# Substitutions in a minibinder against lincosamide nucleotidyltransferase

The target is lincosamide nucleotidyltransferase A/C/D/E from Actinomycetes.

Target sequence: MEGSEVARIAAWLAARGVVYQCNGGWAVDALVGRQTRPHGDLDVFLDAAAVADAVAWLEQDGYGVAEDWLPVRVELRAEGRAVDPHPMRLEPNGDGVQALLDGGSIVHPVASRTIGRVAGFPVVVADAARLIALRAGYELRAVDRHDLALLRSLEAAPTTT

Starting binder sequence: MRKLNVAQRKEVGKAFIPQLVELKKQGKDSKAAQMAKAEEFAEANGIELEDAQSWVDHFRRPV

Predicted complex (target, then binder):
């Protein structure tokens, strides 16, 4: 999946004032400010009220629904492109509540949202500390170790330019 | 074995996810235990193992 496609999706969301964040591998590279590895998909967490419109827009661009786990998630695929929308119910304070397959939920705090860049375009992401915390409960793949090393380096950096 | 479409995968997955929840309640929530349950379920229901394994992956890594 190309960074220009991530930027195009982020621009669509931004133009409509959709509350969203990315938490996946693209979010890590957005914080780094460059693509550090291949990414197969974009994990986006967005206002549940906007999901139907986002899916319809992606379908108009040649994406097809490959998995339907709504209200937890939906997976859309096109050749060389993949987007995984995760609905979150917005709380009055701006926090997003995501439903989970086990009947539980997880909160995506508004306080942890920040701006990264993909292909020169601003993308809303979870901050480095939150992205680290989200990976703590999982078995680590090679890409997770790669991403965690980058996130820890970002937290250790003494200055930004 | 029959390849499931999107709607069929959703319906079959609804039957499978409670079995993963039950394993977790029993303290049997290792990846190996859950993948063994997926193999058992796939065989019993005549579905591809890859489809059942994908549900374990989604259950274990929801974010």
């Amino acid at each position: 999946m190309e960074g220009s496609e991530v930027a195009r999706i982020a621009a669509w969301l931004a133009a409509r004032g959709v509350v969203y964040q990315c938490n996946g591998g693209w979010a890590v590279d957005a914080l780094v400010g460059r693509q550090t590895r291949p990414h197969g998909d974009l994990d986006v967490f967005l206002d549940a009220a906007a999901v139907a419109d986002a899916v319809a827009w992606l379908e108009q661009d040649g994406y097809g629904v490959a998995e339907d786990w709504l209200p937890v998630r939906v997976e859309l695929r096109a050749e060389g492109r993949a987007v995984d929308p995760h609905p979150m119910r917005l709380e009055p304070n701006g926090d997003g509540v995501q439903a989970l397959l086990d009947g539980g939920s997880i909160v995506h705090p508004v306080a942890s949202r920040t701006i990264g860049r993909v292909a020169g375009f601003p993308v809303v992401v979870a901050d480095a500390a939150r992205l680290i915390a989200l990976r703590a409960g999982y078995e680590l793949r090679a890409v997770d170790r790669h991403d965690l090393a980058l996130l820890r380096s970002l937290e250790a950096a003494p200055t930004t330019t | 074995m029959r390849k499931l479409n999107v709607a069929q995968r959703k319906e079959v997955g609804k039957a499978f996810i409670p079995q993963l929840v039950e394993l977790k309640k029993q303290g049997k929530d290792s990846k190996a235990a859950q993948m063994a349950k997926a193999e058992e379920f796939a065989e019993a229901n005549g579905i591809e193992l890859e489809d059942a394994q994908s549900w374990v992956d989604h259950f274990r890594r929801p974010v």

All structures and outcomes here are computed from models of the interface, not measured.

## p.Arg9Glu

Problem: What does reversing a charge in binder helix 1 with p.Arg9Glu do?

Solution: Predicted binding is about the same, and the starting design stays. Arg9 forms a salt bridge with target Glu67 and a hydrogen bond to the backbone of target Ala66. Glu9 loses both and puts like charges together, so the contacts do not explain this tolerance.

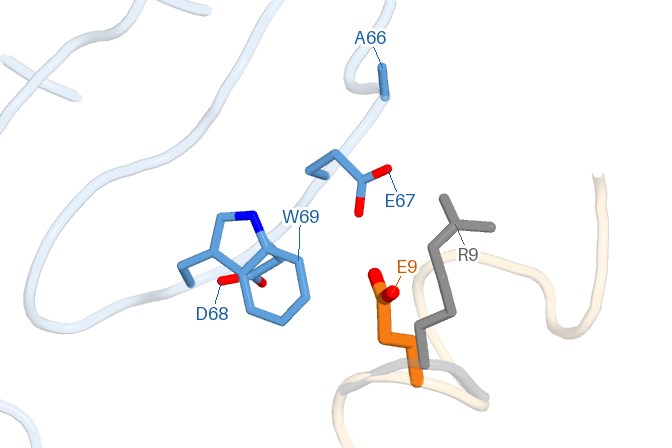
Binder p.Arg9Glu, with the old side chain gray, the new one orange, and target residues including Ala66 and Glu67 blue. Dashes in these pictures mark polar contacts in a single prediction; the discussion ignores those that don't recur across predictions.

## p.Val6Ala and p.Arg61Glu

Problem: How does the binder fare with p.Val6Ala in helix 1 and p.Arg61Glu in the terminal loop?

Solution: The calculation disfavors the pair. Val6 rests against target strand residues Val65, Ala66 and Glu67, while Arg61 forms a salt bridge with target Asp144. The variant cannot be placed reliably; a smaller nonpolar surface or the reversed charge could be responsible.

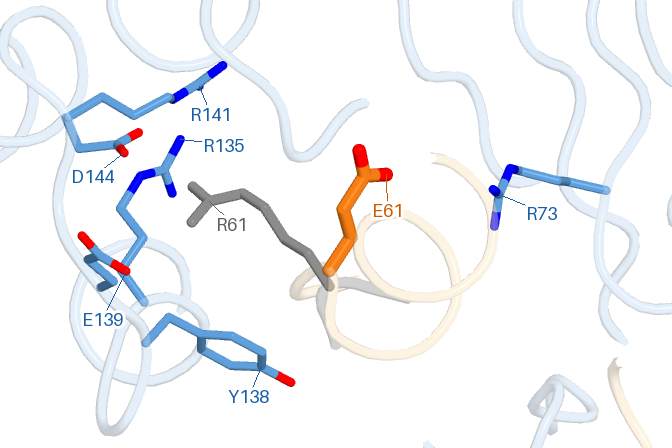
Binder p.Arg61Glu near target Tyr138, Arg141 and Asp144.

## p.Val63Phe

Problem: What follows when p.Val63Phe enlarges the binder's last residue?

Solution: The calculation has no clear preference, so valine stays. Val63 touches target Phe45, Ile106, Leu134 and Tyr138, a largely hydrophobic patch. Phe63 keeps only Phe45, where contact between aromatic rings may offset the losses.

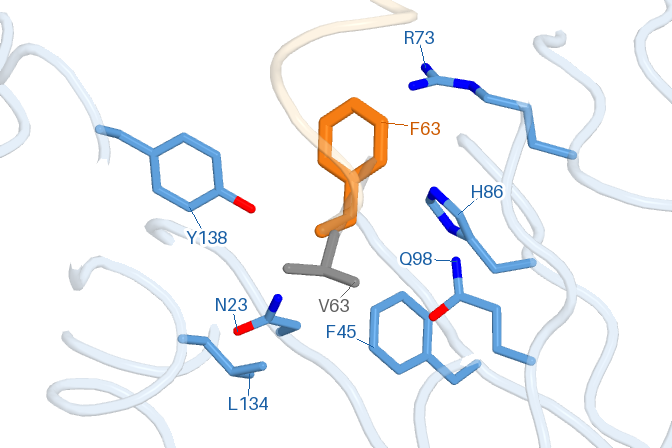
Binder p.Val63Phe with target Phe45, Leu134 and Tyr138.

## p.Lys10Leu and p.Val21Thr

Problem: What is the effect of p.Lys10Leu with p.Val21Thr, both in helix 1?

Solution: Predicted binding is weaker. Lys10 forms a salt bridge with target Asp68, and Val21 lies against target Asp102. Leucine cannot pair with an acid, a plausible cost, but the variant's placement is uncertain and the two effects cannot be separated.

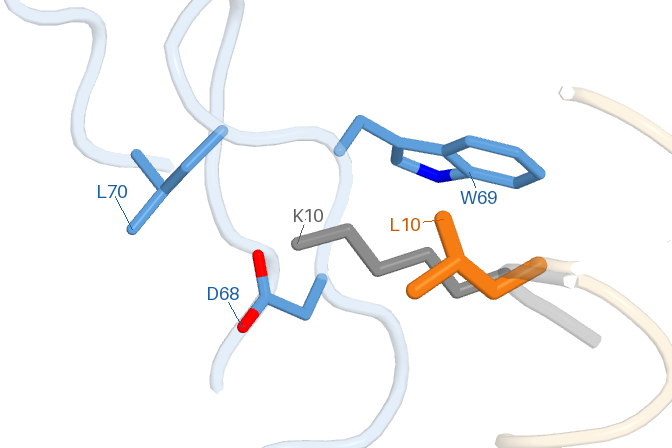
Binder p.Lys10Leu beside target Asp68, Trp69 and Leu70.

## p.Lys10Ile and p.Val63Leu

Problem: How does p.Lys10Ile combined with p.Val63Leu compare with the starting design?

Solution: This variant is disfavored. No dependable binding arrangement emerges. Isoleucine removes the charge that pairs with target Asp68, and leucine reshapes the side chain facing target Phe45 and Ile106; either may contribute.

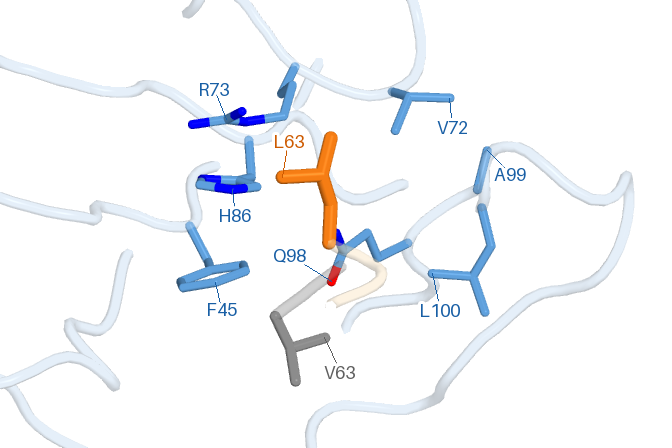
Binder p.Val63Leu, laid onto the earlier design's pose, with target Phe45, His86 and Gln98.

## p.Val6Asn and p.Val21Phe

Problem: What happens when p.Val6Asn and p.Val21Phe replace two helix 1 valines?

Solution: Binding is predicted to weaken. The valines touch the target's Val65 to Glu67 stretch and Asp102, respectively. Polar asparagine may suit the strand poorly, or phenylalanine may crowd its site, but the model is too uncertain to tell.

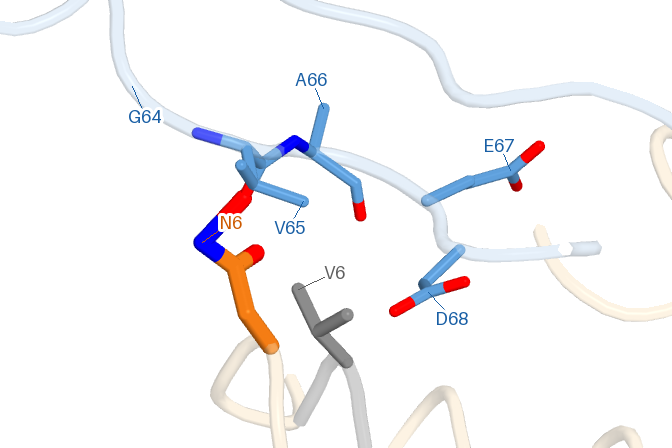
Binder p.Val6Asn along target Val65, Ala66 and Glu67.

## p.Val6Glu

Problem: What does p.Val6Glu do on its own?

Solution: It is disfavored by the calculation, and the starting design remains the best design so far. The new contacts cannot be assigned with confidence. Glutamate replaces a nonpolar contact with target Val65, Ala66 and Glu67, and a negative charge probably sits badly beside this acidic strand.

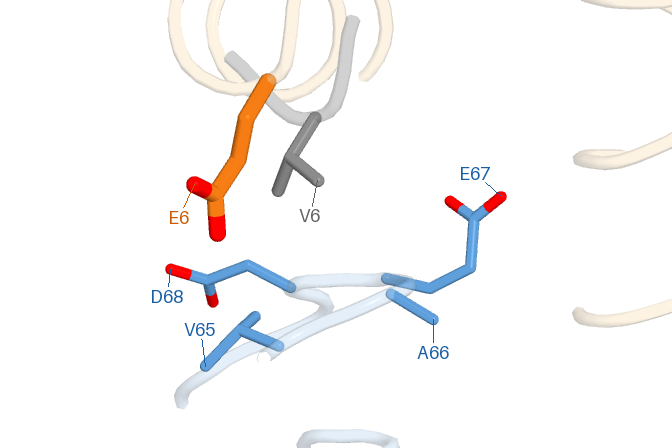
Binder p.Val6Glu with target Val65, Glu67 and Asp68.

## p.Lys31Asp and p.His58Leu

Problem: What comes of p.Lys31Asp in helix 2 with p.His58Leu in helix 3?

Solution: Predicted binding is stronger, and both substitutions are carried forward. His58 hydrogen-bonds to target Arg73 and Glu75. Leu58 gives up those bonds, stays against Arg73 and reaches target Trp69 and Leu101, natural partners for a nonpolar side chain. Asp31 contacts target Glu139 despite their like charges, whereas Lys31 only grazes it. Added hydrophobic contact may explain the gain, but neither substitution is tested alone.

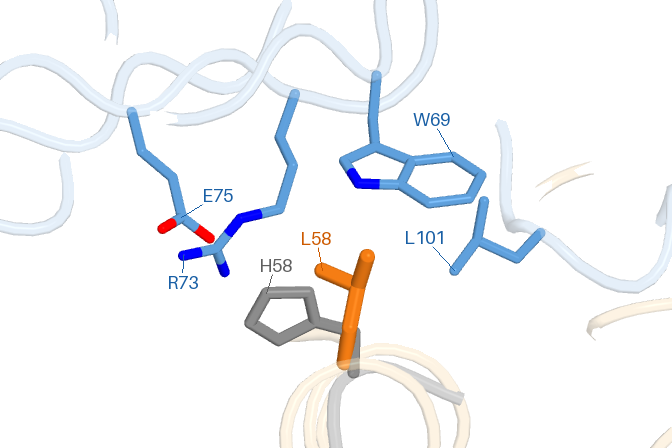
Binder p.His58Leu among target Trp69, Arg73, Glu75 and Leu101.

## p.Arg9Lys and p.Ser30Thr

Problem: How does the best design so far respond to p.Arg9Lys and p.Ser30Thr?

Solution: Predicted binding is essentially unchanged, and the pair is not kept. Lys9 still touches target Glu67 but lacks arginine's salt bridge, again suggesting that this bridge is dispensable. Neither serine nor threonine at binder loop position 30 contacts the target consistently.

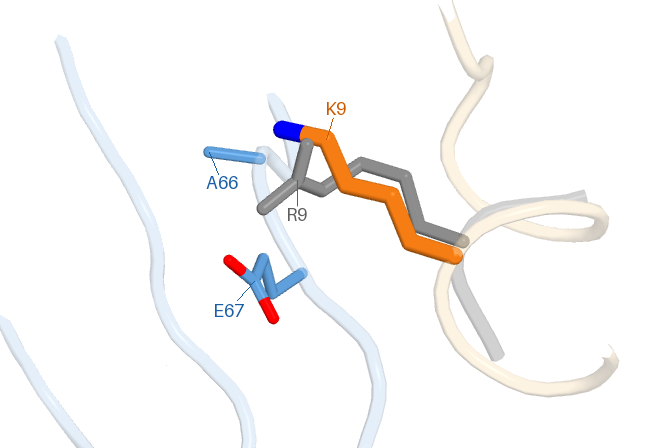
Binder p.Arg9Lys beside target Ala66 and Glu67.

## p.Arg9Lys and p.Lys24Arg

Problem: What if p.Arg9Lys comes with p.Lys24Arg, also in helix 1?

Solution: The calculation favors this pair, which joins the best design so far. Lys9 again touches target Glu67 without a salt bridge, and Arg24 preserves lysine's bridge to target Asp102. Arginine's broad charged group might engage that acid better, but it is not tested alone, and the contacts at these positions show no clear gain.

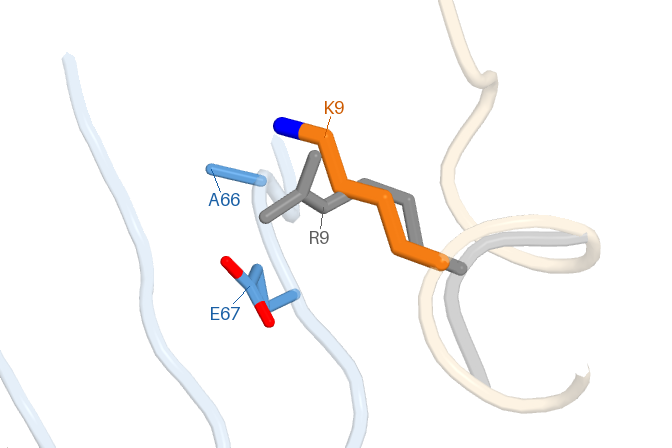
Binder p.Arg9Lys with target Ala66 and Glu67.

## p.Lys10Leu

Problem: What does p.Lys10Leu do without an accompanying substitution?

Solution: Predicted binding is far weaker. In the best design so far, Lys10 both pairs with target Asp68 and hydrogen-bonds to the backbone of target Leu70. Leucine can do neither, and the variant finds no trustworthy placement, suggesting that lysine's amino group anchors helix 1.

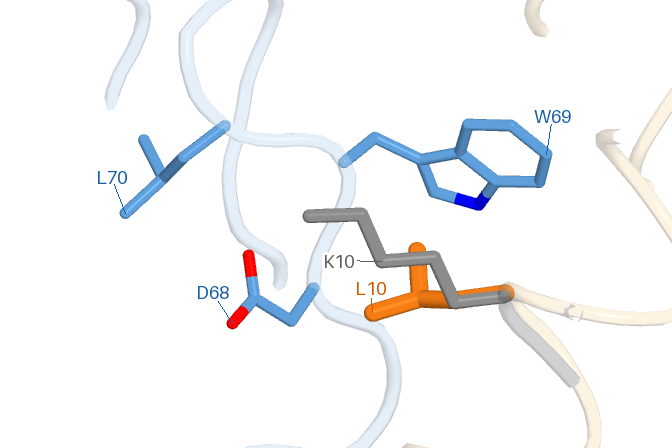
Binder p.Lys10Leu, superimposed on the earlier design's pose, with target Asp68, Trp69 and Leu70.

## p.Phe59Tyr and p.Pro62Lys

Problem: What results from p.Phe59Tyr in helix 3 and p.Pro62Lys in the terminal loop?

Solution: The calculation strongly disfavors them. Phe59 meets target Leu101, while Pro62 lies against target Leu100 and hydrogen-bonds through its backbone to target Gln98. Both substitutions add polarity beside leucines, and losing proline may loosen the loop. Without a reliable model of the variant, these remain possibilities.

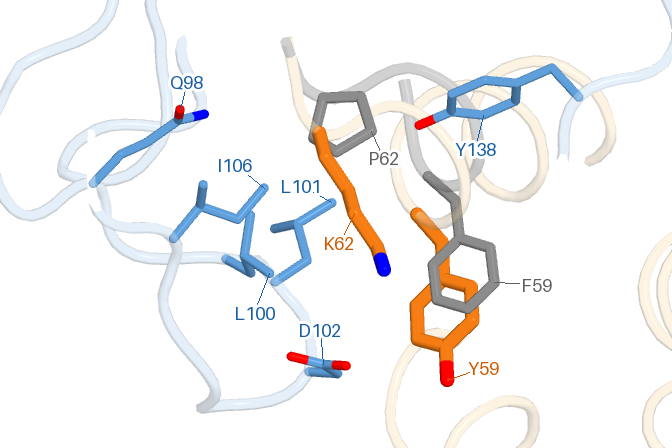
Binder p.Pro62Lys and p.Phe59Tyr with target Gln98, Leu100 and Leu101.

## p.Arg61Asp

Problem: How does the single charge reversal p.Arg61Asp fare?

Solution: It weakens predicted binding. Arg61 lies along target Tyr138 and Arg141, hydrogen-bonds to the target's Glu139 backbone and pairs with its Asp144. Asp61 exchanges all this for a backbone hydrogen bond to target Arg73. A long, positive side chain seems to suit the site despite the nearby Arg141.

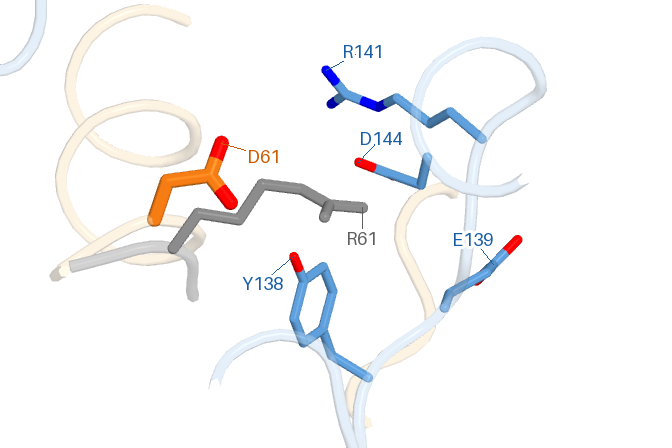
Binder p.Arg61Asp with target Tyr138, Glu139, Arg141 and Asp144.

## p.Ser54Asp and p.Phe59Met

Problem: What do p.Ser54Asp and p.Phe59Met do together in helix 3?

Solution: The pair is disfavored. Ser54 hydrogen-bonds to target Glu67, whereas Asp54 confronts it with a like charge. Met59 keeps contact with target Leu101 and adds Asp102, while binder Ile17 loses target Trp69. Repulsion is a plausible cause, though it is not isolated.

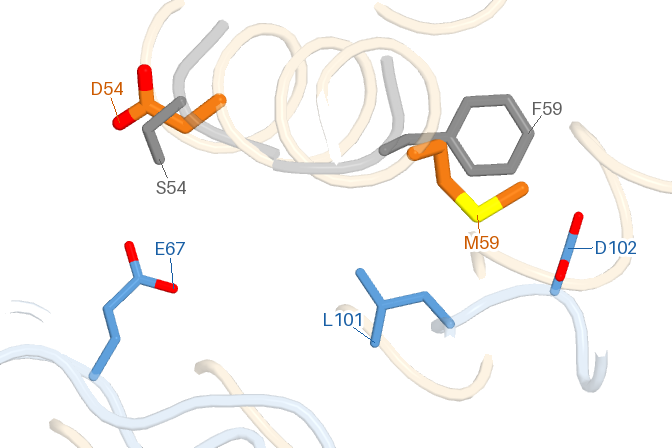
Binder p.Phe59Met and p.Ser54Asp with target Glu67, Leu101 and Asp102.

## p.Lys9Gln and p.Asp31Asn

Problem: What happens when p.Lys9Gln and p.Asp31Asn replace charges with neutral amides?

Solution: Modelled binding is weaker. Gln9 retains contact with target Glu67, and Asn31 turns a like-charge encounter with target Glu139 into a hydrogen bond. These local changes do not explain the result, although binder Trp55 also loses its hydrogen bond to Glu67.

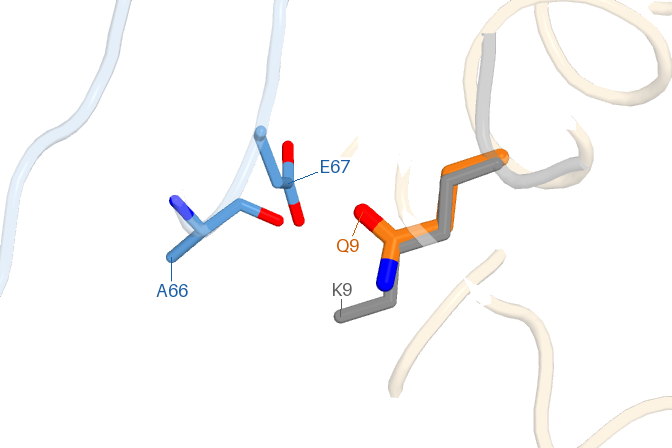
Binder p.Lys9Gln next to target Ala66 and Glu67.

## p.Leu58Glu and p.Val63Pro

Problem: How does the calculation treat p.Leu58Glu with p.Val63Pro?

Solution: It disfavors the variant. Glu58 keeps leucine's neighbors and gains a salt bridge with target Arg73, but sits near the negative target Glu67. Pro63 retains target Ile106 and trades His108 and Leu134 for Tyr138. Binder Ile17 also loses target Trp69. Repulsion or lost nonpolar contact may outweigh the gains.

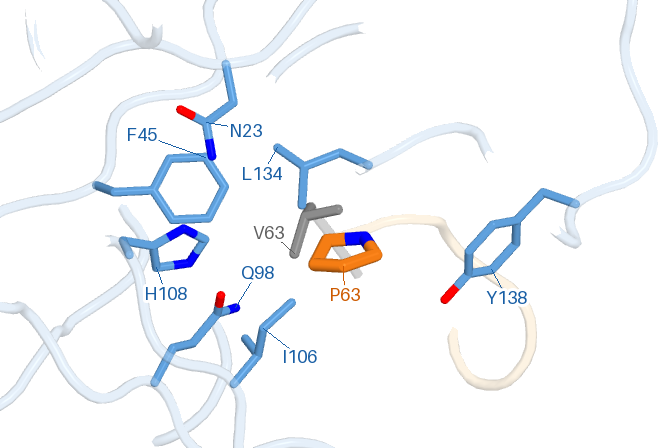
Binder p.Val63Pro among target Ile106, His108, Leu134 and Tyr138.

## p.Ser54His

Problem: What is the effect of p.Ser54His in helix 3?

Solution: Predicted binding is far stronger, making this the best design so far. Ser54 hydrogen-bonds to target Glu67; His54 instead hydrogen-bonds to target Glu75 and rests against it. The larger ring probably supplies both reach and contact surface. Elsewhere, binder Lys9 gains a salt bridge with Glu67, and binder Leu58 loses target Leu101.

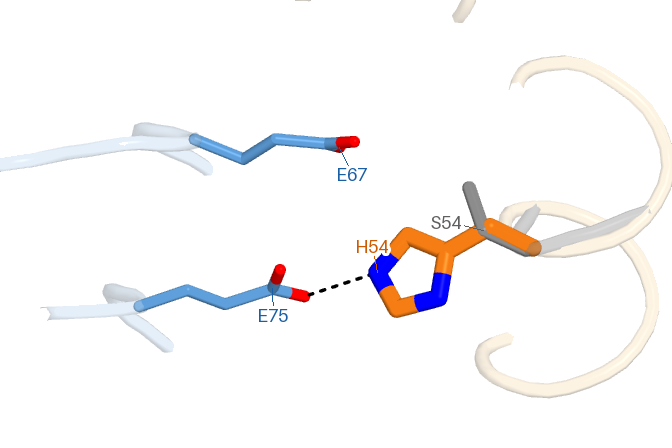
Binder p.Ser54His with target Glu67 and Glu75.

## p.Lys10Glu and p.Ser30Gln

Problem: What follows from combining p.Lys10Glu with p.Ser30Gln?

Solution: The combination is disfavored and is not kept. Glu10 only brushes target Asp68, losing lysine's salt bridge and its hydrogen bond to target Leu70. Gln30 makes no lasting contact, and binder Arg61 loses its bridge to target Asp144. The result fits an anchoring role for Lys10, though Gln30 may contribute.

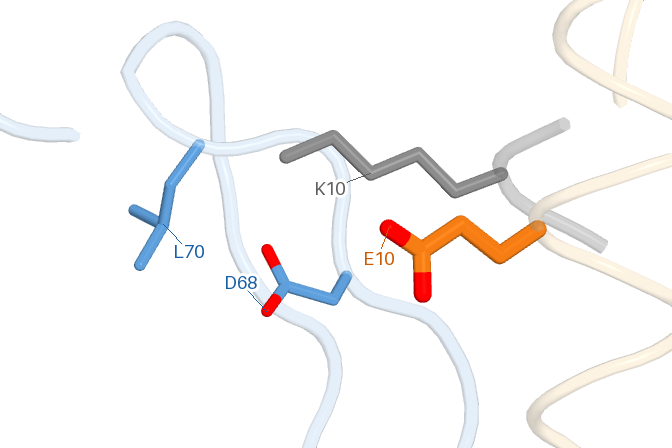
Binder p.Lys10Glu beside target Asp68 and Leu70.

## p.Arg61Leu and p.Val63Leu

Problem: How does the terminal loop fare with p.Arg61Leu and p.Val63Leu?

Solution: Predicted binding is weaker, so neither is adopted. Leu61 keeps only target Tyr138, giving up arginine's polar links to target Glu139 and Asp144. Leu63 retains target Leu134 but moves from Ile106 and His108 to Asn23 and Arg135. Binder Pro62 also loses its hydrogen bond to target Gln98, suggesting a less well seated loop.

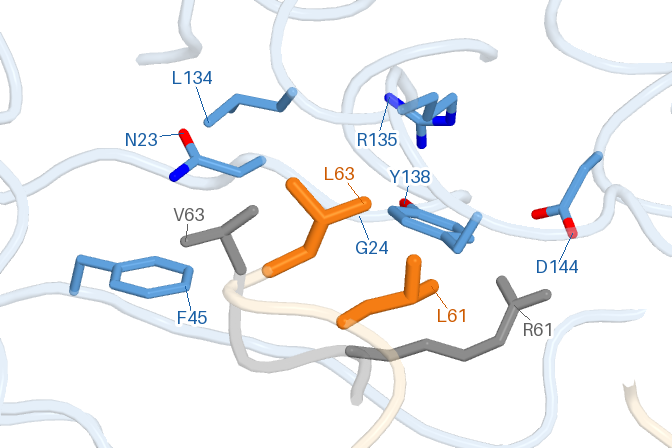
Binder p.Val63Leu and p.Arg61Leu with target Asn23, Leu134, Tyr138 and Asp144.

## The resulting design

The best design overall carries p.Arg9Lys, p.Lys24Arg, p.Lys31Asp, p.Ser54His and p.His58Leu. Its predicted binding is far stronger than that of the starting design, and its interface is modelled with confidence.

Final binder sequence: MRKLNVAQKKEVGKAFIPQLVELRKQGKDSDAAQMAKAEEFAEANGIELEDAQHWVDLFRRPV

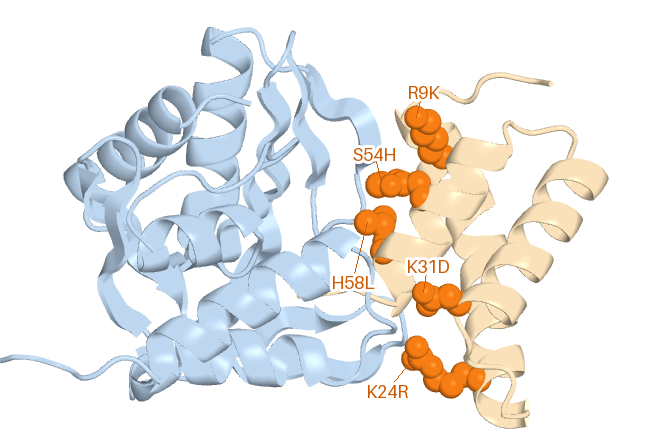
The whole final complex, with the target pale blue, the binder pale orange and side chains that differ from the start as orange spheres.

## What this target wants from a binder

The predictions favor positive charges and hydrogen-bonding groups that reach the target's acids. Single substitutions give the clearest support to binder Lys10 at target Asp68, binder His54 at target Glu75, and binder Arg61 at target Asp144. Binder Arg24, paired with target Asp102, is supported only in combination, as are binder Asp31 and Leu58.

Around these, the favored design keeps nonpolar contacts: binder Val6 on the target's Val65 to Glu67 strand, binder Ile17, Trp55, Leu58 and Phe59 around target Trp69 and Leu101, and binder Pro62 against target Leu100. Binder position 63 accepts valine or, in the starting design, phenylalanine, and position 9 tolerates either charge.

The predictions argue against removing the binder's Lys10 or placing an acid at position 6 or 61. Acids at 54 or 58, leucine or proline at 63, and replacements for Val21, Phe59 or Pro62 also merit caution, although each appears only in disfavored pairs.